The starting design was a 113-residue nanobody (VHH), modelled against a bacterial cupin. All contacts and outcomes described here were computed from predicted structures and their interfaces, not measured.

Target sequence: MRATKKSGTAAEEEWPDRLDALVAAPKHHRRLFENDRVRVLDTRIAPGDTVPVHTHRWPAVHQIVSWSDFVRRDAASRVTADTRGRPAPASLPAVMGGEPLPPHPLENVGAAGLHVISLEQKNPAGW

Starting nanobody: QVQLQESGGGLVQPGGSLRLSCAASGTDFENSSTGWYRQAPGKERELVASIEPFGDTRYAESVEGRFTISRDNVKNTLYLQMNSLKPEDTAMYYCRDRFSGSWGQGTQVTVSS

A model of the two together, with the target as the first chain:
Amino acid sequence: MRATKKSGTAAEEEWPDRLDALVAAPKHHRRLFENDRVRVLDTRIAPGDTVPVHTHRWPAVHQIVSWSDFVRRDAASRVTADTRGRPAPASLPAVMGGEPLPPHPLENVGAAGLHVISLEQKNPAGW
Amino acid sequence: QVQLQESGGGLVQPGGSLRLSCAASGTDFENSSTGWYRQAPGKERELVASIEPFGDTRYAESVEGRFTISRDNVKNTLYLQMNSLKPEDTAMYYCRDRFSGSWGQGTQVTVSS
């Protein structure tokens, strides 16, 4: 028995469109490209800035162009990630894959700009 | 070629503890969402715990507070510390690396008095 597909779970993948990164956090996210299979986002977060609650509904490959430490929280304000307790990427750009992100704010707690280019995959087959 | 090898399963009494390990070669766990899944007889495979590249963790409600996922990037090894084990935790436990899409062969955990 293989794992249940994410797209078949409406409650987990049916966040409101108003919370999409481009709608809820337009000061921090810019669309670079989009078609029916992929969307490419340019995310920029200044030192000390907090991105308001938003979602990323698709899994993505992230290219980190500029690093700064960040804190991600869930909708109840519990910390889900705090990069200050981990080594920064050894070299940039750093490339990694990530799952869809439920509603979350994200705070740049470092001294530099956080700049990420993300390729979101709208219809992944077993990502 | 990606290879995932689970270990650490066994027979344990209720309330006991086990630590599962998953050693990887051919892929880097630090750059992917990785996790532990389990399958009990007659049931579908379910997510137990996962960890994202930047450390976000997720747990099934049934194990939250009892299980802890962690990753050692130097050893390229994923761990699951299982405390306060219950008979309901009896299952084959699998490691998965979502970057490669690979699964391990599994390690059996049996909780019985």

Residues are numbered sequentially along each chain, not by an antibody scheme. The nanobody sat mainly on its CDR2. There, F54 lay among the target's I64, W67, F70, T83 and M96, while D56 formed a salt bridge with target R72 and a hydrogen bond to target T80. Binder P53 rested on target M96, and the backbones of P53 and F54 hydrogen-bonded to target R86. In CDR1, N31 paired backbone to backbone with target G97. Binder S33, E52 and R98 gathered around the target's loop residue E99.

## Mutant 1: N31S, E52D, R58K

The swaps N31S, E52D and R58K together came out behind the starting design in the prediction. In the parent, N31 had leaned on target M96, while E52 and R58 had hydrogen-bonded to the backbone of target E99 and P100, respectively. The mutant could not be placed reliably. Each replacement was shorter and may have fallen short of its partner, but their effects could not be separated.

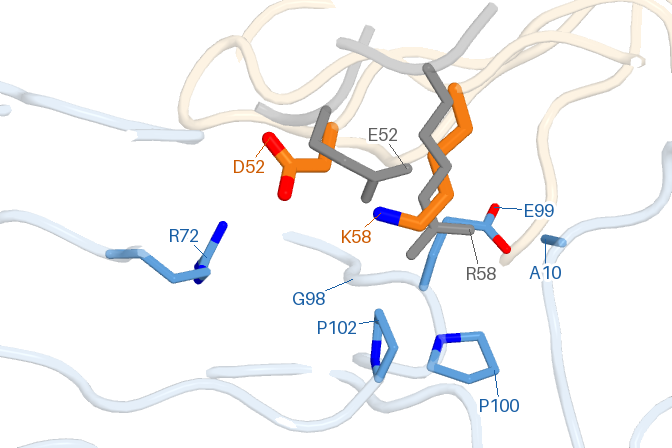
R58K and E52D near target G98, E99 and P100, with old side chains in gray, new ones in orange and target residues in blue. Only one of the repeated predictions is pictured each time, with dashes for its possible hydrogen bonds; the text goes by what most predictions agree on, which may be fewer bonds.

## Mutant 2: D56Y

D56Y, in CDR2, was predicted to destabilize the complex. The aspartate had fitted against target R72, T80 and A81, and with tyrosine no dependable binding geometry emerged. A bulky, neutral ring cannot form the salt bridge to R72, a likely reason for the loss.

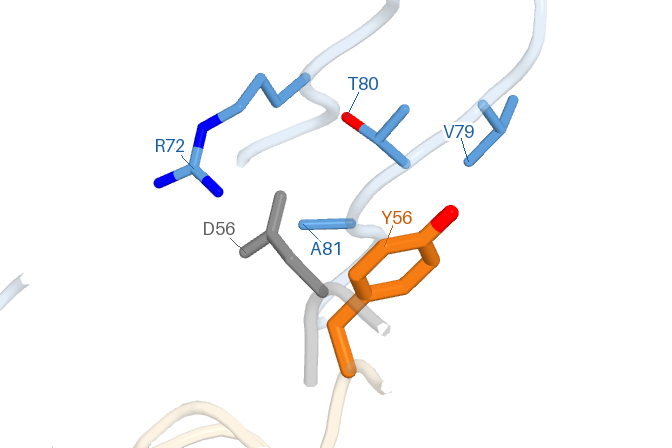
D56Y beside target R72, T80 and A81.

## Mutant 3: D56E

The more conservative D56E underperformed in silico. Glutamate kept the negative charge, yet the nanobody's position became uncertain. Its extra methylene probably put the carboxylate out of register with target R72 and T80, suggesting that length mattered as well as charge.

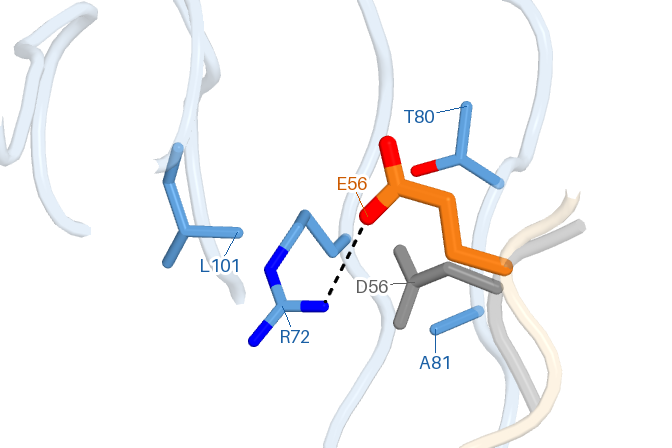
D56E with target R72, T80, A81 and L101.

## Mutant 4: P53Q, R96I, R98T

Combining P53Q in CDR2 with R96I and R98T in CDR3 gave a mutant predicted to bind worse. Binder R96 had only grazed target G126 and W127, but P53 had packed against target M96, and R98 had formed a salt bridge with target E99. No clear placement was found. Losing that charge pair or the proline's rigidity could each have contributed.

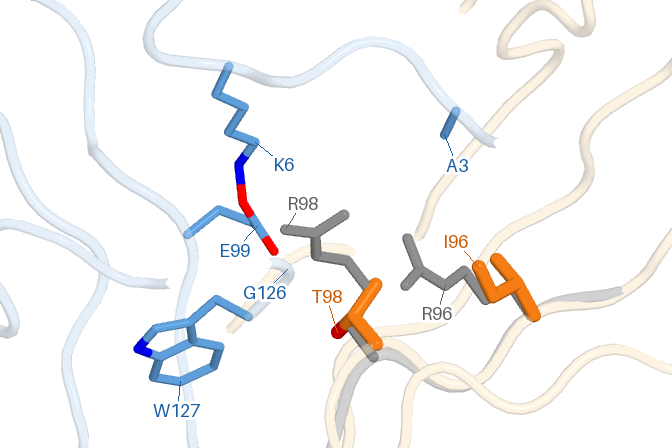
R98T and R96I, overlaid on the parent's pose, near target E99, G126 and W127.

## Mutant 5: F54D, D56F, R98Y

F54D, D56F and R98Y were predicted to be harmful as a set. They put a charge where the binder's phenylalanine had met a largely hydrophobic patch, and aromatic rings where salt bridges had reached target R72 and E99. The model did not settle on an arrangement, and any of these mismatches might have been responsible.

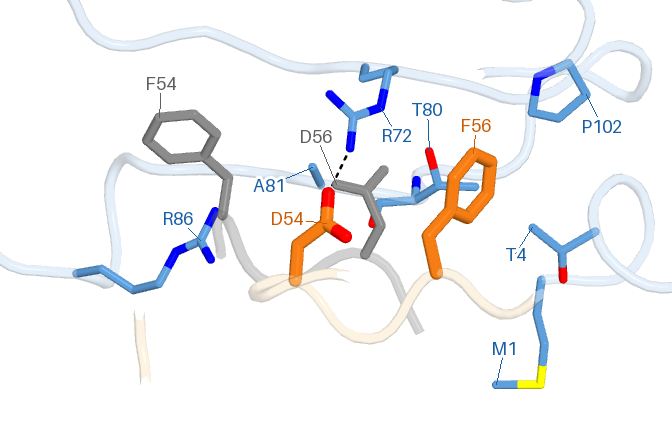
F54D and D56F with target R72, T80, A81 and R86.

## Mutant 6: E52L, G55S, R98L

With E52L, G55S and R98L, the nanobody came out behind in the prediction. Its docking was too uncertain to show new contacts. The leucines could replace neither E52's hydrogen bond to the backbone of target E99 nor R98's salt bridge to its side chain. G55 had only skimmed target T80 and R86, although glycine can allow loop conformations that serine resists. No one swap could be blamed.

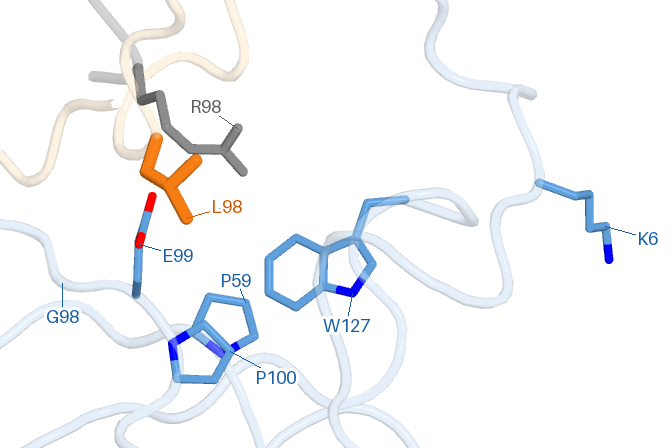
R98L near target G98, E99, P100 and W127.

## Mutant 7: D56W

D56W was predicted to bind worse than the parent. Tryptophan offered more surface than aspartate but no charge for target R72, and it yielded no trustworthy model of the complex. As with tyrosine, size apparently did not make up for a short, well-placed carboxylate.

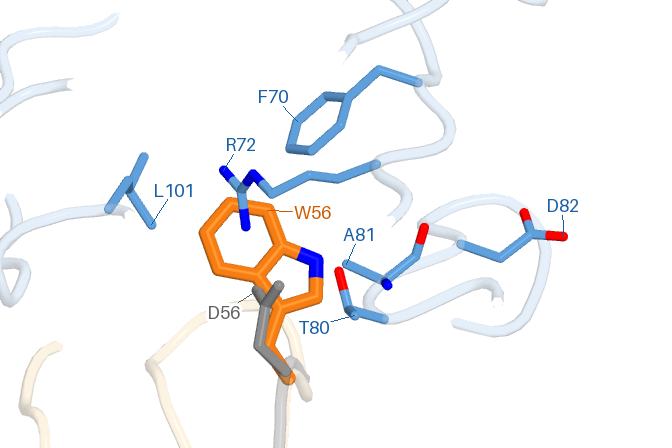
D56W, overlaid on the parent's pose, beside target R72, T80 and A81.

## Mutant 8: P53E

P53E underperformed the parent in silico. Proline had lain against target M96, with its backbone hydrogen-bonded to target R86, whereas the mutant's orientation was unresolved. Glutamate may have loosened the CDR2 turn, and it would have brought a charge up to a nonpolar methionine.

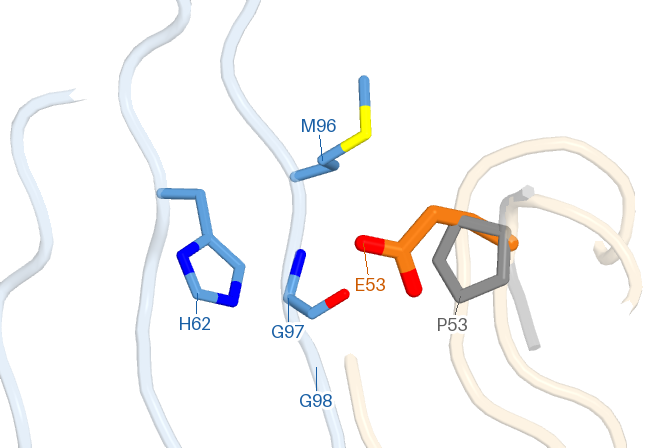
P53E near target H62, M96, G97 and G98.

## Mutant 9: N31T, S33W, T57S

The trio N31T, S33W and T57S was predicted to destabilize the complex. Binder N31 had lain along target M96 and G97, S33 had touched target E99, and T57 had just brushed target T80. The mutant found no convincing fit. Crowding by tryptophan in a serine's place was plausible, though not tested alone.

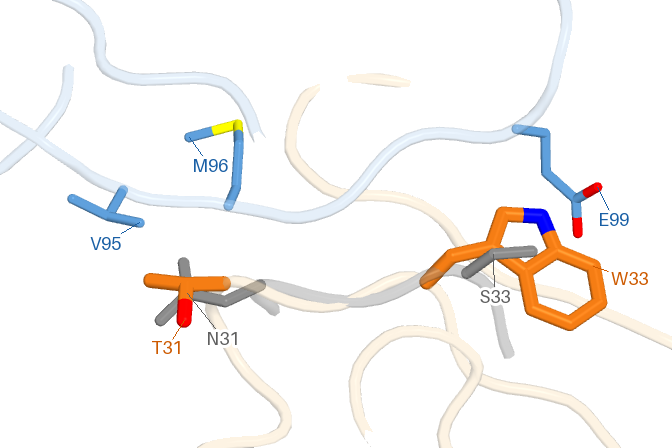
S33W and N31T with target V95, M96 and E99.

## Mutant 10: E52M

E52M, in CDR2, came out far ahead in the prediction and became the new parent. Glutamate had hydrogen-bonded to the backbone of target E99, at the price of holding a negative charge beside an acidic residue. Methionine gave up that bond and packed against target L101 as the nanobody shifted. Relief of repulsion and a new hydrophobic contact probably both helped. Leucine had also removed the charge, but alongside other swaps that included losing R98.

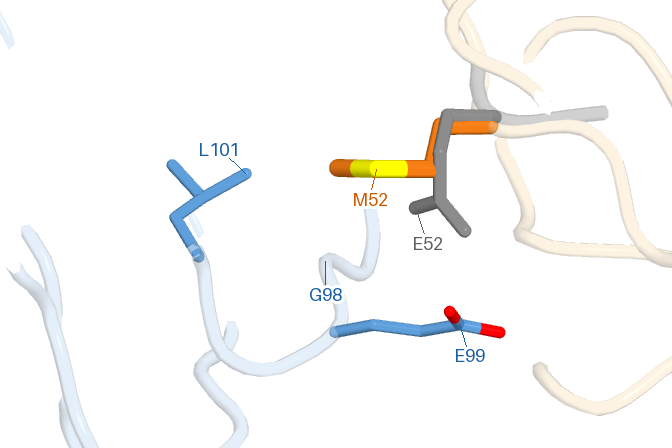
E52M with target G98, E99 and L101.

## Mutant 11: D56E

Tried on the M52 parent, D56E was predicted to bind far worse. Aspartate had kept its salt bridge with target R72 and its hydrogen bond to target T80 through the shift, and lengthening it again left the docking in doubt. The preference for the shorter acid thus held in both backgrounds.

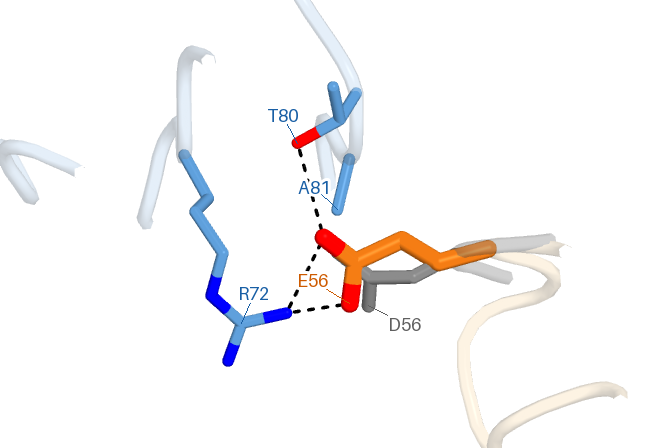
D56E beside target R72, T80 and A81.

## Mutant 12: F99V

The CDR3 swap F99V was predicted to be harmful. Phenylalanine had made only glancing contact with target G97, whereas valine packed against it and the nanobody moved. The contacts did not explain the loss, and closer packing at one position was no guarantee of a better interface.

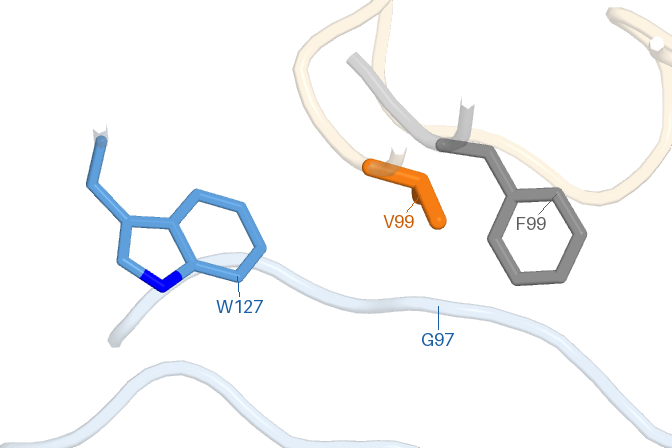
F99V near target G97 and W127.

## Mutant 13: R58K, R98K, F99S

Together, R58K, R98K and F99S outperformed the parent in silico and were carried forward. Binder R58 had by now formed a salt bridge with target E99, but K58 had no consistent partner in the readjusted complex. K98 preserved the salt bridge that R98 had made with E99, and S99 remained at the fringe of target G97. No added contact at these positions accounted for the gain, and none of the swaps could be credited alone.

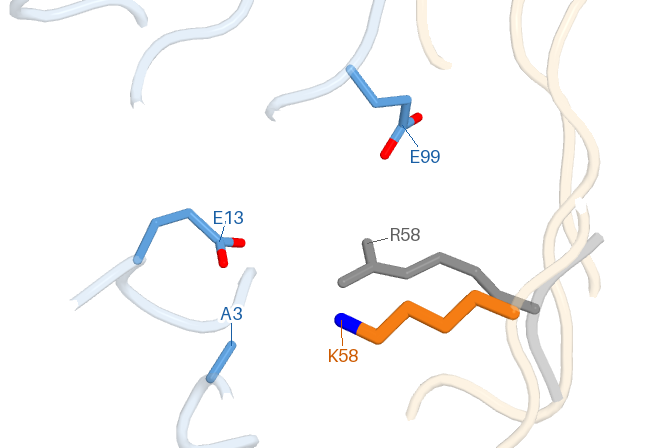
R58K with target A3, E13 and E99.

## Mutant 14: N31V, P53S, G55L

N31V, P53S and G55L left the nanobody far behind its parent in the prediction. N31 and P53 had both rested on target M96, with backbone hydrogen bonds to target G97 and R86, respectively, while G55 had lain at the edge of target T80 and R86. No reliable complex was obtained. Replacing both proline and glycine may have reshaped the turn that presented F54, though N31V could also have contributed.

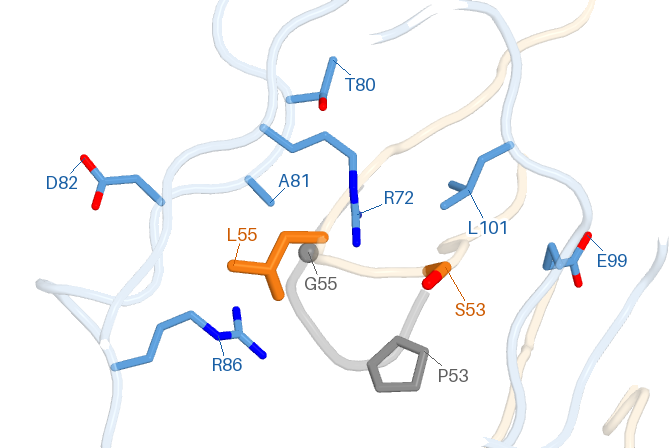
P53S and G55L, overlaid on the parent's pose, near target T80, A81 and R86.

## Mutant 15: S33V

S33V, in CDR1, was predicted to stabilize the complex, and it was kept. Serine had touched only target E99. Valine extended that contact to target G97 and G98, and binder M52 also gained packing against G98. Glycines leave a strand's backbone exposed, and a compact branched side chain probably covered it well, where the earlier tryptophan may have been too large.

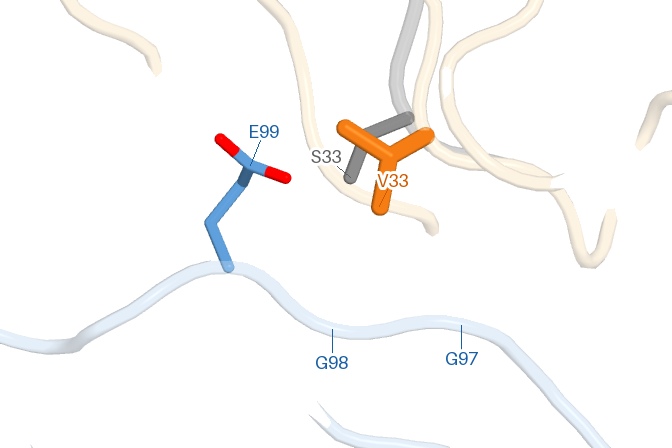
S33V against target G97, G98 and E99.

## Mutant 16: N31W, P53R, D56W

The mutant carrying N31W, P53R and D56W was predicted to bind far worse. In the parent, N31 and P53 had flanked target M96, and D56 had held target R72 while hydrogen-bonding to target T80 through both side chain and backbone. With large residues at all these sites, the placement became unreliable. D56W had been unfavorable alone, but its share here was unknown.

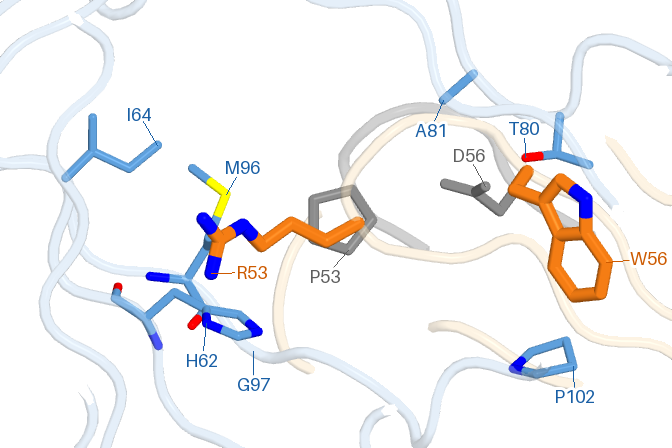
D56W and P53R, overlaid on the parent's pose, near target I64, T80, A81 and M96.

## Mutant 17: D28Y

D28Y, in CDR1, underperformed in silico. Neither aspartate nor tyrosine kept a persistent contact with the target, so the interface offered no direct explanation. An effect on loop shape or overall charge was possible.

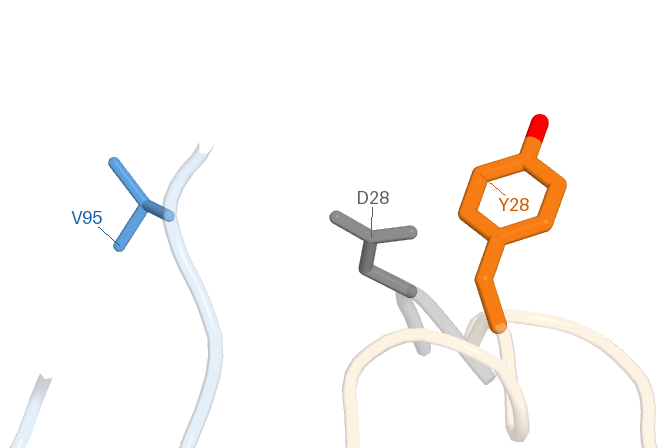
D28Y and target V95.

## Mutant 18: M52Q, S99L, S100T

M52Q, with S99L and S100T in CDR3, was predicted to destabilize the complex. Methionine had packed along target G98, E99 and L101. Glutamine restored a hydrogen bond to the E99 backbone but lost G98 and L101, and binder V33 slipped off target G97. L99 touched G97 as lightly as serine had, and position 100 stayed clear of the target. The contact changes pointed to position 52, suggesting that nonpolar packing was worth more than the hydrogen bond, although that swap was not isolated.

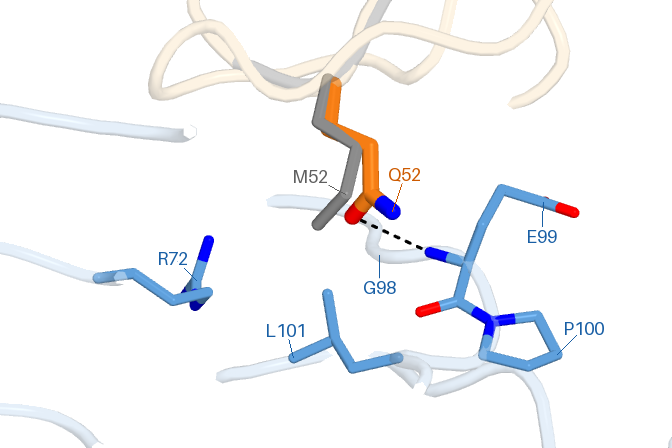
M52Q with target G98, E99, P100 and L101.

## What the target wants from a binder

The best design was mutant 15, carrying S33V, E52M, R58K, R98K and F99S. It came out far ahead of the start in the prediction, with an interface modelled at moderate confidence.

Final nanobody: QVQLQESGGGLVQPGGSLRLSCAASGTDFENSVTGWYRQAPGKERELVASIMPFGDTKYAESVEGRFTISRDNVKNTLYLQMNSLKPEDTAMYYCRDKSSGSWGQGTQVTVSS

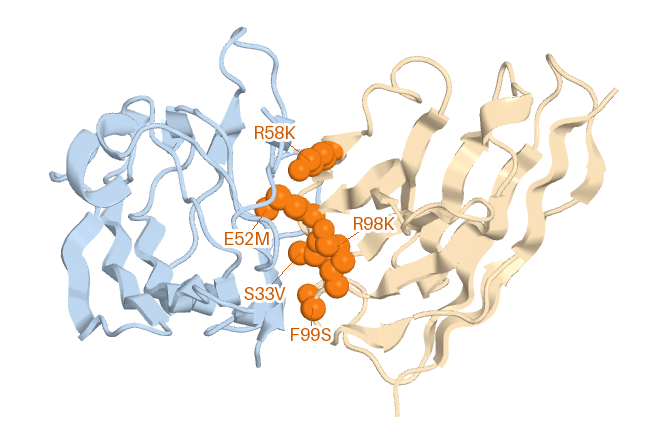
The whole final complex, with the target in pale blue, the binder in pale orange and side chains that differ from the start as orange spheres.

The predictions favored a short acid at binder position 56, facing target R72 and T80, and proline at 53 against target M96. They favored nonpolar cover for the target's stretch from G97 to L101, supplied by methionine at 52 and valine at 33. The best design also retained F54 in the patch around target I64, W67, F70 and M96, N31 along the target G97 backbone, and a positive charge at 98 for target E99, though these positions were only changed in combination. Its K58 reached target E13, a salt bridge not seen when that swap was introduced.

The predictions argued against a longer acid or an aromatic ring at 56, glutamate at 52 or 53, and, more tentatively, large side chains at 31 and 33 or loss of glycine at 55. Overall, they favored a preserved CDR2 turn and well-placed charge pairs, with modestly sized hydrophobic side chains alongside.